Engineer: A histidine nestled among cysteines marks this site on a putative metal-binding domain-containing protein from Oxalobacteraceae.

The target is: MMLRKLSSALAAIFARSAAANPKIACFHCGERVRQKRVVQVVFDGVCRDVCCHGCAAILSTVEQLGQSKQYLAQKQQLD

The starting antibody Fv is: VH: QVQLVQSGAEVKKPGASVKVSCKASGYNFRVYSIGWFRQAPGQGLEWIGDIIIVVGHPNYNEIFKGKATMTADTSTNTAYMELSSLRSEDTAVYYCSRSLYGGPLEYWGQGTLVTVSS VL: DIQMTQRPDSLSASVGDRVTMSCKSSQSLYDSSYGKNRLTWYQQKPGQPPKLLIYWASTRASGVPDRFSGSGSGTDFTFTISSLQPEDIATYYCQNYRPGSYTFGQGTKVEIK

This is the structural model for those sequences.
Amino acid sequence: MMLRKLSSALAAIFARSAAANPKIACFHCGERVRQKRVVQVVFDGVCRDVCCHGCAAILSTVEQLGQSKQYLAQKQQLD
Amino acid sequence: QVQLVQSGAEVKKPGASVKVSCKASGYNFRVYSIGWFRQAPGQGLEWIGDIIIVVGHPNYNEIFKGKATMTADTSTNTAYMELSSLRSEDTAVYYCSRSLYGGPLEYWGQGTLVTVSS
Amino acid sequence: DIQMTQRPDSLSASVGDRVTMSCKSSQSLYDSSYGKNRLTWYQQKPGQPPKLLIYWASTRASGVPDRFSGSGSGTDFTFTISSLQPEDIATYYCQNYRPGSYTFGQGTKVEIK
Repeated sequence: MMLRKLSSALAAIFARSAAANPKIACFHCGERVRQKRVVQVVFDGVCRDVCCHGCAAILSTVEQLGQSKQYLAQKQQLD
Repeated sequence: QVQLVQSGAEVKKPGASVKVSCKASGYNFRVYSIGWFRQAPGQGLEWIGDIIIVVGHPNYNEIFKGKATMTADTSTNTAYMELSSLRSEDTAVYYCSRSLYGGPLEYWGQGTLVTVSS
Repeated sequence: DIQMTQRPDSLSASVGDRVTMSCKSSQSLYDSSYGKNRLTWYQQKPGQPPKLLIYWASTRASGVPDRFSGSGSGTDFTFTISSLQPEDIATYYCQNYRPGSYTFGQGTKVEIK
């Protein structure tokens, strides 16, 4: 087994694995997590990816309070 | 390295107000909620309310509505809880705690003793 | 409002003993969205803030020794210390953490004989 051949094959496998389960940023906290561990929540009419149930609960509560536009405005100022 | 550092002990007379501060460090302050609790001497813990920092929205335990006021200042990473019309029954250690809203309370401030006596 | 009742109010046991205490809620703590119960256990030593031990009724928090465990569902929950250590002298609290209802039990004080 040639080291160069194995290295190329492993690199291709790792690239396919990363493409199949990429890391994405949590819409609320910005922490990067693998896509299959993402929790989804509808916020301001858009399906948002968050890192955990806690972030989903914050977004759901903000929307239930009718403050989703305020949230989005403040997020843009800080991002 | 998450830290919540509260303001120092206070001694108040009945009818006065007190404002306790909770300065956060080691994390993104806007991402989380801050909850407020109290514990009278020899007693259990009582939830006062919490505040969703990102929108500055307080949620109060019904028994503290009109008595407690919670605010936050994102420029100083500090949450505040004010109690008005103090009575001797308000003598307690007051705690702040961080959570994602509806989550467990992993990080707590050191507590602030408020003593109300005539 | 969800009321939390702990039993017993206090207990005394020897080092190495298995210690068990109960927590009952006036309403189910089951959250169907998560398939889990919104119940936490805390340890509090004198002069200190509470320390999180267990959440989701049975999930051990990071750095918490294996001797601490939680079980139960719905309205009936149990906290167990499998082998009591001297440093486990404390008051233990259960807590409901459904949003808008963060009520604590009155606590169970654990002492060494």

Analyst: That is target His53. Binder residues carry HC or LC, for heavy or light chain, and are numbered sequentially along each; unprefixed residues are the target's. Every structure and change in binding here is computed, not measured.

Engineer: The first step is HC V54L, where valine rests against Tyr71. Which binds more tightly, variant or starting design?

Analyst: They are predicted to be equivalent, so the start remains the incumbent, our best so far. Leucine also reaches Gln74, apparently to little effect.

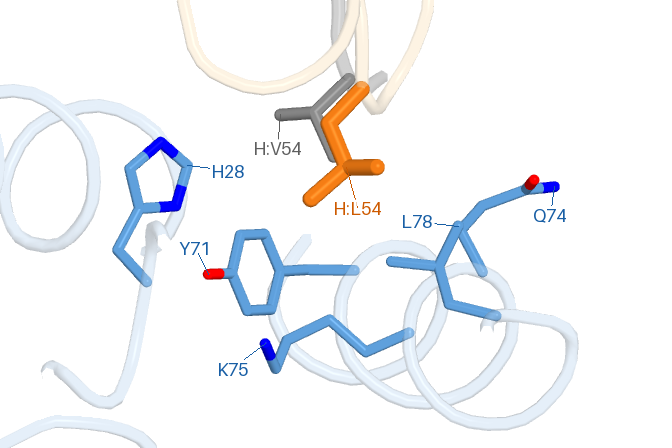
HC V54L near His28, Tyr71, Gln74, Lys75 and Leu78, with the old side chain gray, the new orange and target residues blue. Only one of the repeated predictions is pictured each time, with dashes for its possible hydrogen bonds; the text counts only contacts that most of the models share.

Engineer: HC Val55 touches Val62, Gln70 and Tyr71; LC Tyr34 hydrogen-bonds to the His53 backbone. Is binding lower or higher after HC V55L with LC Y34H?

Analyst: Lower, as modelled. No reliable pose emerges to explain why, and either edit could be responsible.

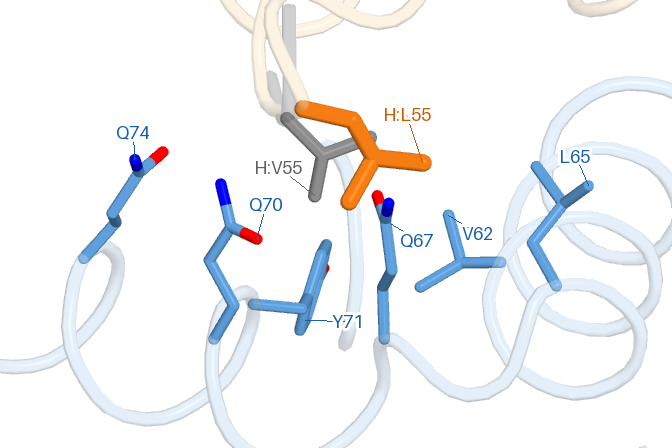
HC V55L laid onto the earlier pose, near Val62, Gln70 and Tyr71.

Engineer: HC G102I and LC S33T replace residues without steady target contacts. Is that an improvement?

Analyst: Yes, a predicted improvement, and both carry forward. Neither new residue holds a steady contact, so the contacts leave this gain unexplained.

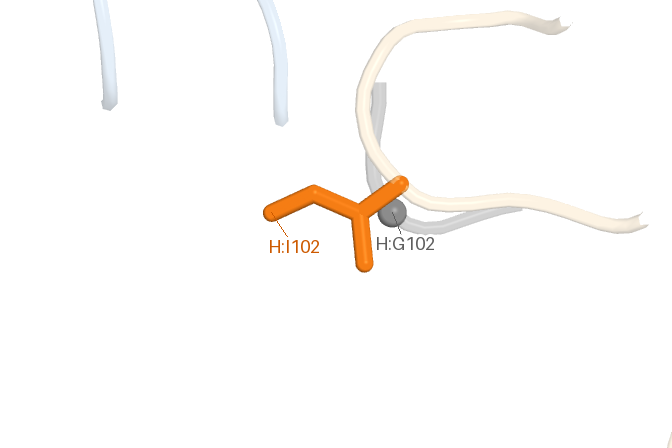
HC G102I, with no target residue close enough to draw.

Engineer: Next come HC S33T and HC V54P. The serine has no steady contact; the valine meets Tyr71. Does the pair improve or worsen binding?

Analyst: It improves computed binding and joins the incumbent. Proline touches His28 and Tyr71, threonine grazes Ile58, and HC His57 gains a hydrogen bond to Gln67. Proline may steady the loop, though neither edit is isolated.

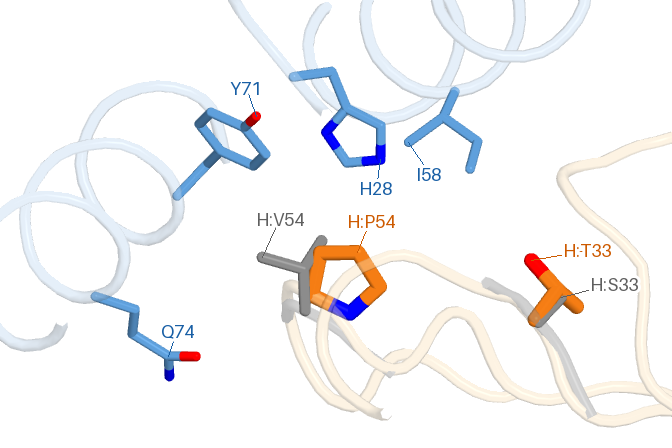
HC V54P and HC S33T near His28, Ile58, Tyr71 and Gln74.

Engineer: HC Arg30 touches Leu78, and HC Leu100 covers Gly54, Cys55 and Ile58. What is the verdict on HC R30A with HC L100I?

Analyst: Strongly unfavourable in the prediction. Both replacements keep those partners, but hydrogen bonds from HC Val55 to Gln70 and HC His57 to Gln67 disappear. Lost charge or altered branching might shift the fit.

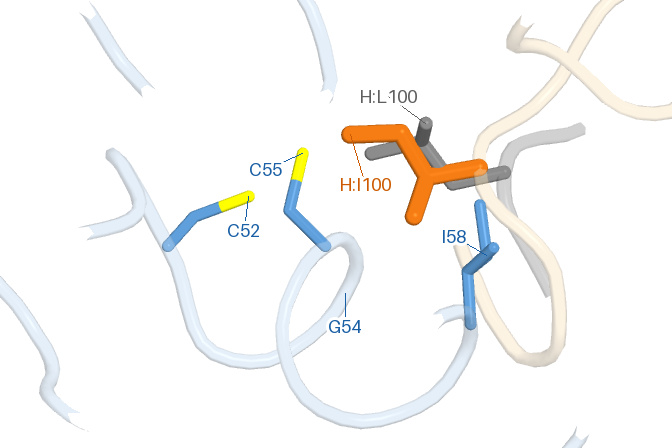
HC L100I near Cys52, Gly54, Cys55 and Ile58.

Engineer: HC L100F changes that same leucine, and LC Y34T the tyrosine against His53. Which binds more tightly, variant or incumbent?

Analyst: The incumbent, by a wide predicted margin. The variant cannot be placed confidently. Phenylalanine might crowd the helix, or threonine might cover His53 poorly.

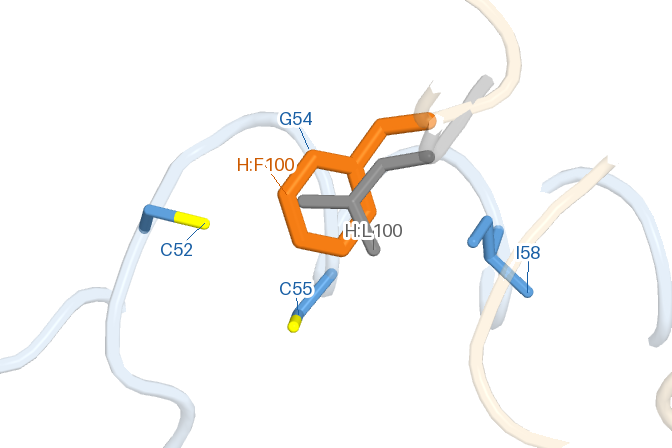
HC L100F near Cys52, Gly54, Cys55 and Ile58.

Engineer: HC Thr33 grazes Ile58, while HC Tyr101 lies against Ile58 and Thr61. Is binding lower or higher after HC T33Y with HC Y101G?

Analyst: Much lower, as computed. The new tyrosine meets Ile58, but glycine holds no steady contact. Lost packing, a looser loop or crowding by the added ring could each contribute.

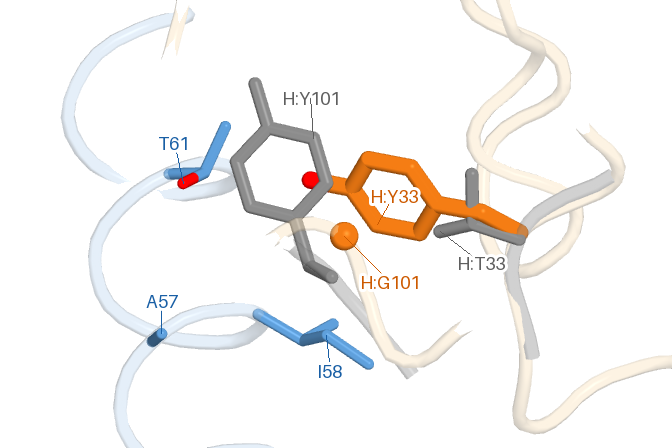
HC Y101G and HC T33Y near Ala57, Ile58 and Thr61.

Engineer: Is HC Y101N alone, replacing that tyrosine on Ile58 and Thr61, an improvement?

Analyst: No, predicted binding is neither better nor worse, and tyrosine stays. Asparagine touches Ile58 and hydrogen-bonds to Thr61, suggesting the ring is dispensable if contact persists.

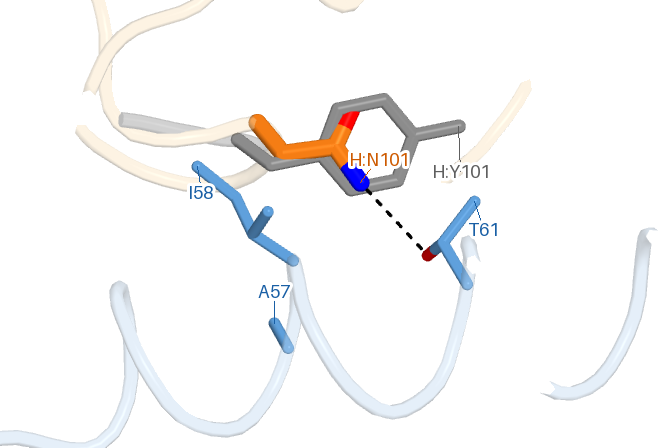
HC Y101N near Ala57, Ile58 and Thr61.

Engineer: HC R30D reverses the charge of the residue against Leu78. Does it improve or worsen binding?

Analyst: It greatly worsens modelled binding, leaving no dependable pose. A short carboxylate probably cannot replace arginine's long hydrocarbon stem beside leucine, and charge may matter too.

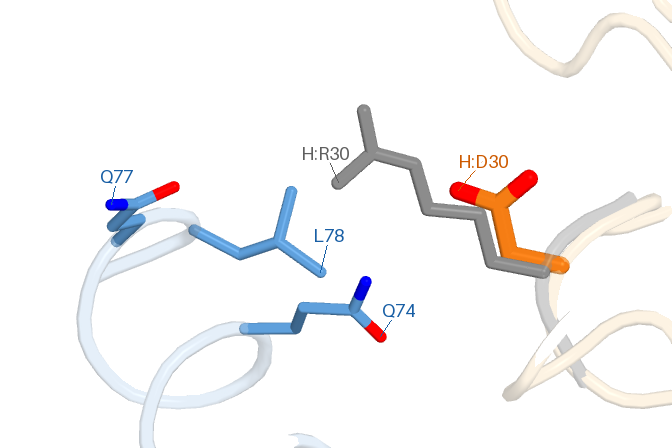
HC R30D near Gln74, Gln77 and Leu78.

Engineer: HC Ile52 only brushes Thr61, Val62 and Leu65. Your verdict on HC I52L?

Analyst: Favourable; predicted binding rises, making this the incumbent. Leucine settles against Ile58, and HC Tyr101 gains a hydrogen bond to Thr61, although HC His57 loses its bond to Gln67. Moving the branch outward seems to suit this hydrophobic patch.

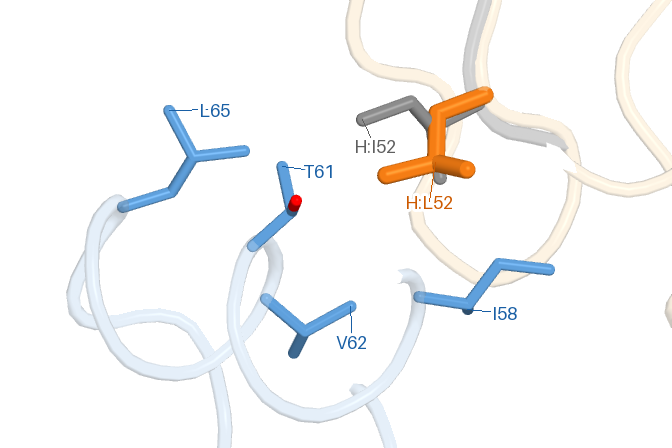
HC I52L near Ile58, Thr61, Val62 and Leu65.

Engineer: HC Val31 touches Cys29 and makes a backbone hydrogen bond to His28. Which binds more tightly, HC V31N or the incumbent?

Analyst: The incumbent is expected to, by far. Asparagine keeps both contacts and adds packing against His28, while HC Tyr101 loses its Thr61 bond. Burying a polar amide may be costly.

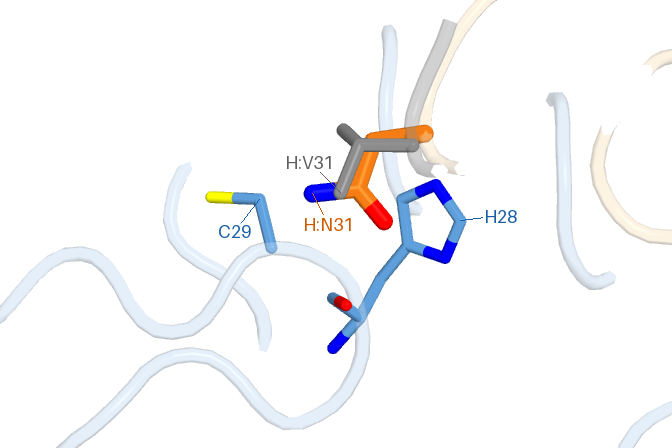
HC V31N beside His28 and Cys29.

Engineer: The next step pairs HC V31N with HC V55S, whose valine touches Val62, Gln67 and Tyr71 and bonds through its backbone to Gln70. Lower or higher?

Analyst: Predicted binding is much lower, with no trustworthy pose. HC V31N fares badly alone, so serine's share is unknown.

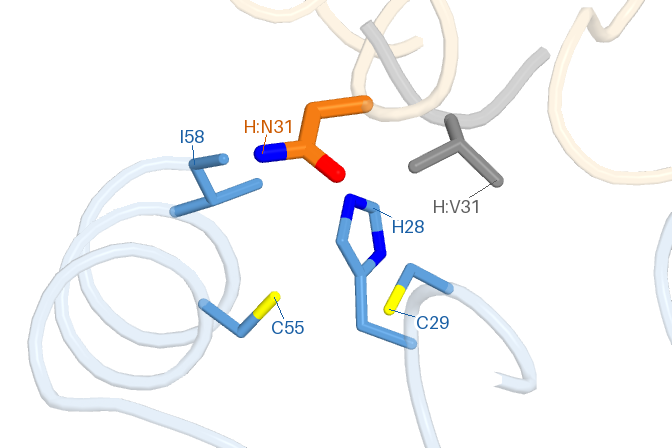
HC V31N near His28, Cys29, Cys55 and Ile58.

Engineer: HC V55W enlarges that valine by Val62, while HC Y101S shrinks the tyrosine on Ala57, Ile58 and Thr61. An improvement?

Analyst: No, a large predicted regression, and the pose is uncertain. Tryptophan may overfill the space, or serine may sacrifice packing.

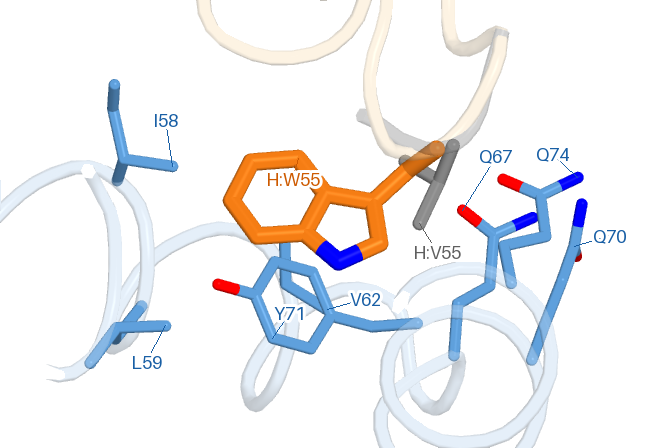
HC V55W laid onto the earlier pose, near Val62, Gln67, Gln70 and Tyr71.

Engineer: HC Gly103 has no steady contact, and LC Tyr34 leans on His53. Does HC G103D with LC Y34I improve or worsen binding?

Analyst: It improves modelled binding, and both are kept. Isoleucine retains His53, while aspartate has no steady partner. HC Ile102 now reaches His53 and Gly54, and HC Leu52 adds Val62, though HC Leu100 loses Cys55 and HC Tyr101 its Thr61 bond. Either edit might reseat the loop.

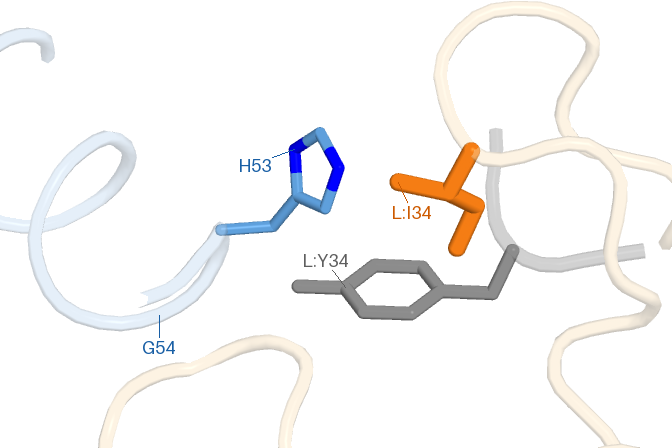
LC Y34I beside His53 and Gly54.

Engineer: What verdict for HC L52H with HC D103E, replacing the leucine on Ile58 and Val62 and that unpartnered aspartate?

Analyst: Unfavourable; computed binding falls sharply, with no convincing pose. Polar histidine may suit that hydrophobic patch poorly, but glutamate could contribute.

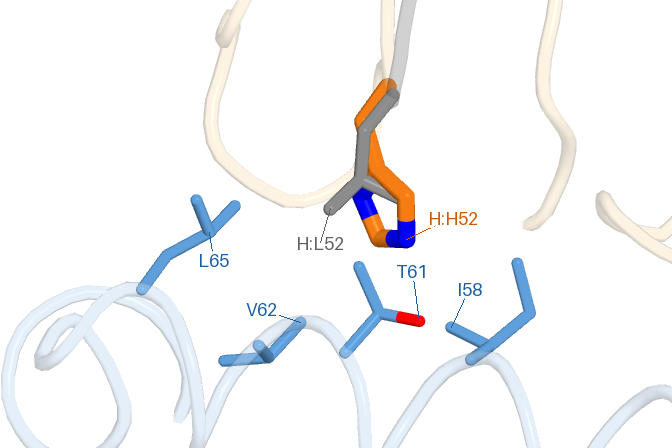
HC L52H near Ile58, Thr61, Val62 and Leu65.

Engineer: HC Y101L replaces the tyrosine on Ala57, Ile58 and Thr61. Which binds more tightly, variant or incumbent?

Analyst: Neither, by prediction, so the incumbent stays. Leucine covers the same residues, again suggesting that the ring is optional.

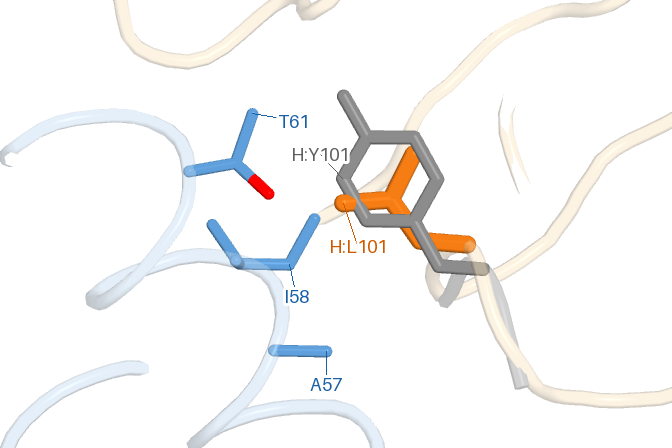
HC Y101L near Ala57, Ile58 and Thr61.

Engineer: Which design is best overall?

Analyst: The one carrying HC S33T, I52L, V54P, G102I and G103D, plus LC S33T and Y34I. It is predicted to bind far better than the start, with moderate confidence in its interface.

Its sequence is: VH: QVQLVQSGAEVKKPGASVKVSCKASGYNFRVYTIGWFRQAPGQGLEWIGDILIPVGHPNYNEIFKGKATMTADTSTNTAYMELSSLRSEDTAVYYCSRSLYIDPLEYWGQGTLVTVSS VL: DIQMTQRPDSLSASVGDRVTMSCKSSQSLYDSTIGKNRLTWYQQKPGQPPKLLIYWASTRASGVPDRFSGSGSGTDFTFTISSLQPEDIATYYCQNYRPGSYTFGQGTKVEIK

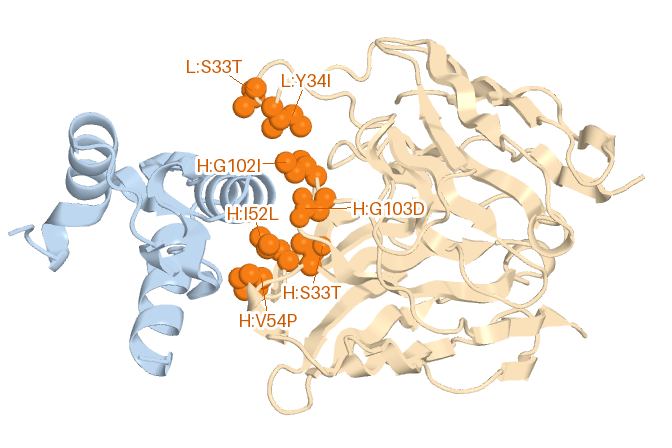
The final complex, target pale blue and binder pale orange, with side chains that differ from the start as orange spheres.

Engineer: What does this target want from a binder?

Analyst: The predictions favour moderately sized hydrophobic side chains along its helices. HC Leu52 on Ile58 and Val62 is the clearest gain. HC Val31 by His28 and Cys29, and HC Arg30 on Leu78, look worth preserving. HC position 101 accepts tyrosine, leucine or asparagine, all reaching Ile58 and Thr61.

With support only from paired edits, they also favour HC Pro54 between His28 and Tyr71, compact HC Val55 by Val62 and Gln70, HC Leu100 over Gly54 and Ile58, and HC Ile102 and LC Ile34 around His53.

They argue against aspartate at HC 30 and asparagine at HC 31. More tentatively, they discourage histidine at HC 52, resizing HC Val55, reshaping HC Leu100, and trimming HC 101 to glycine or serine.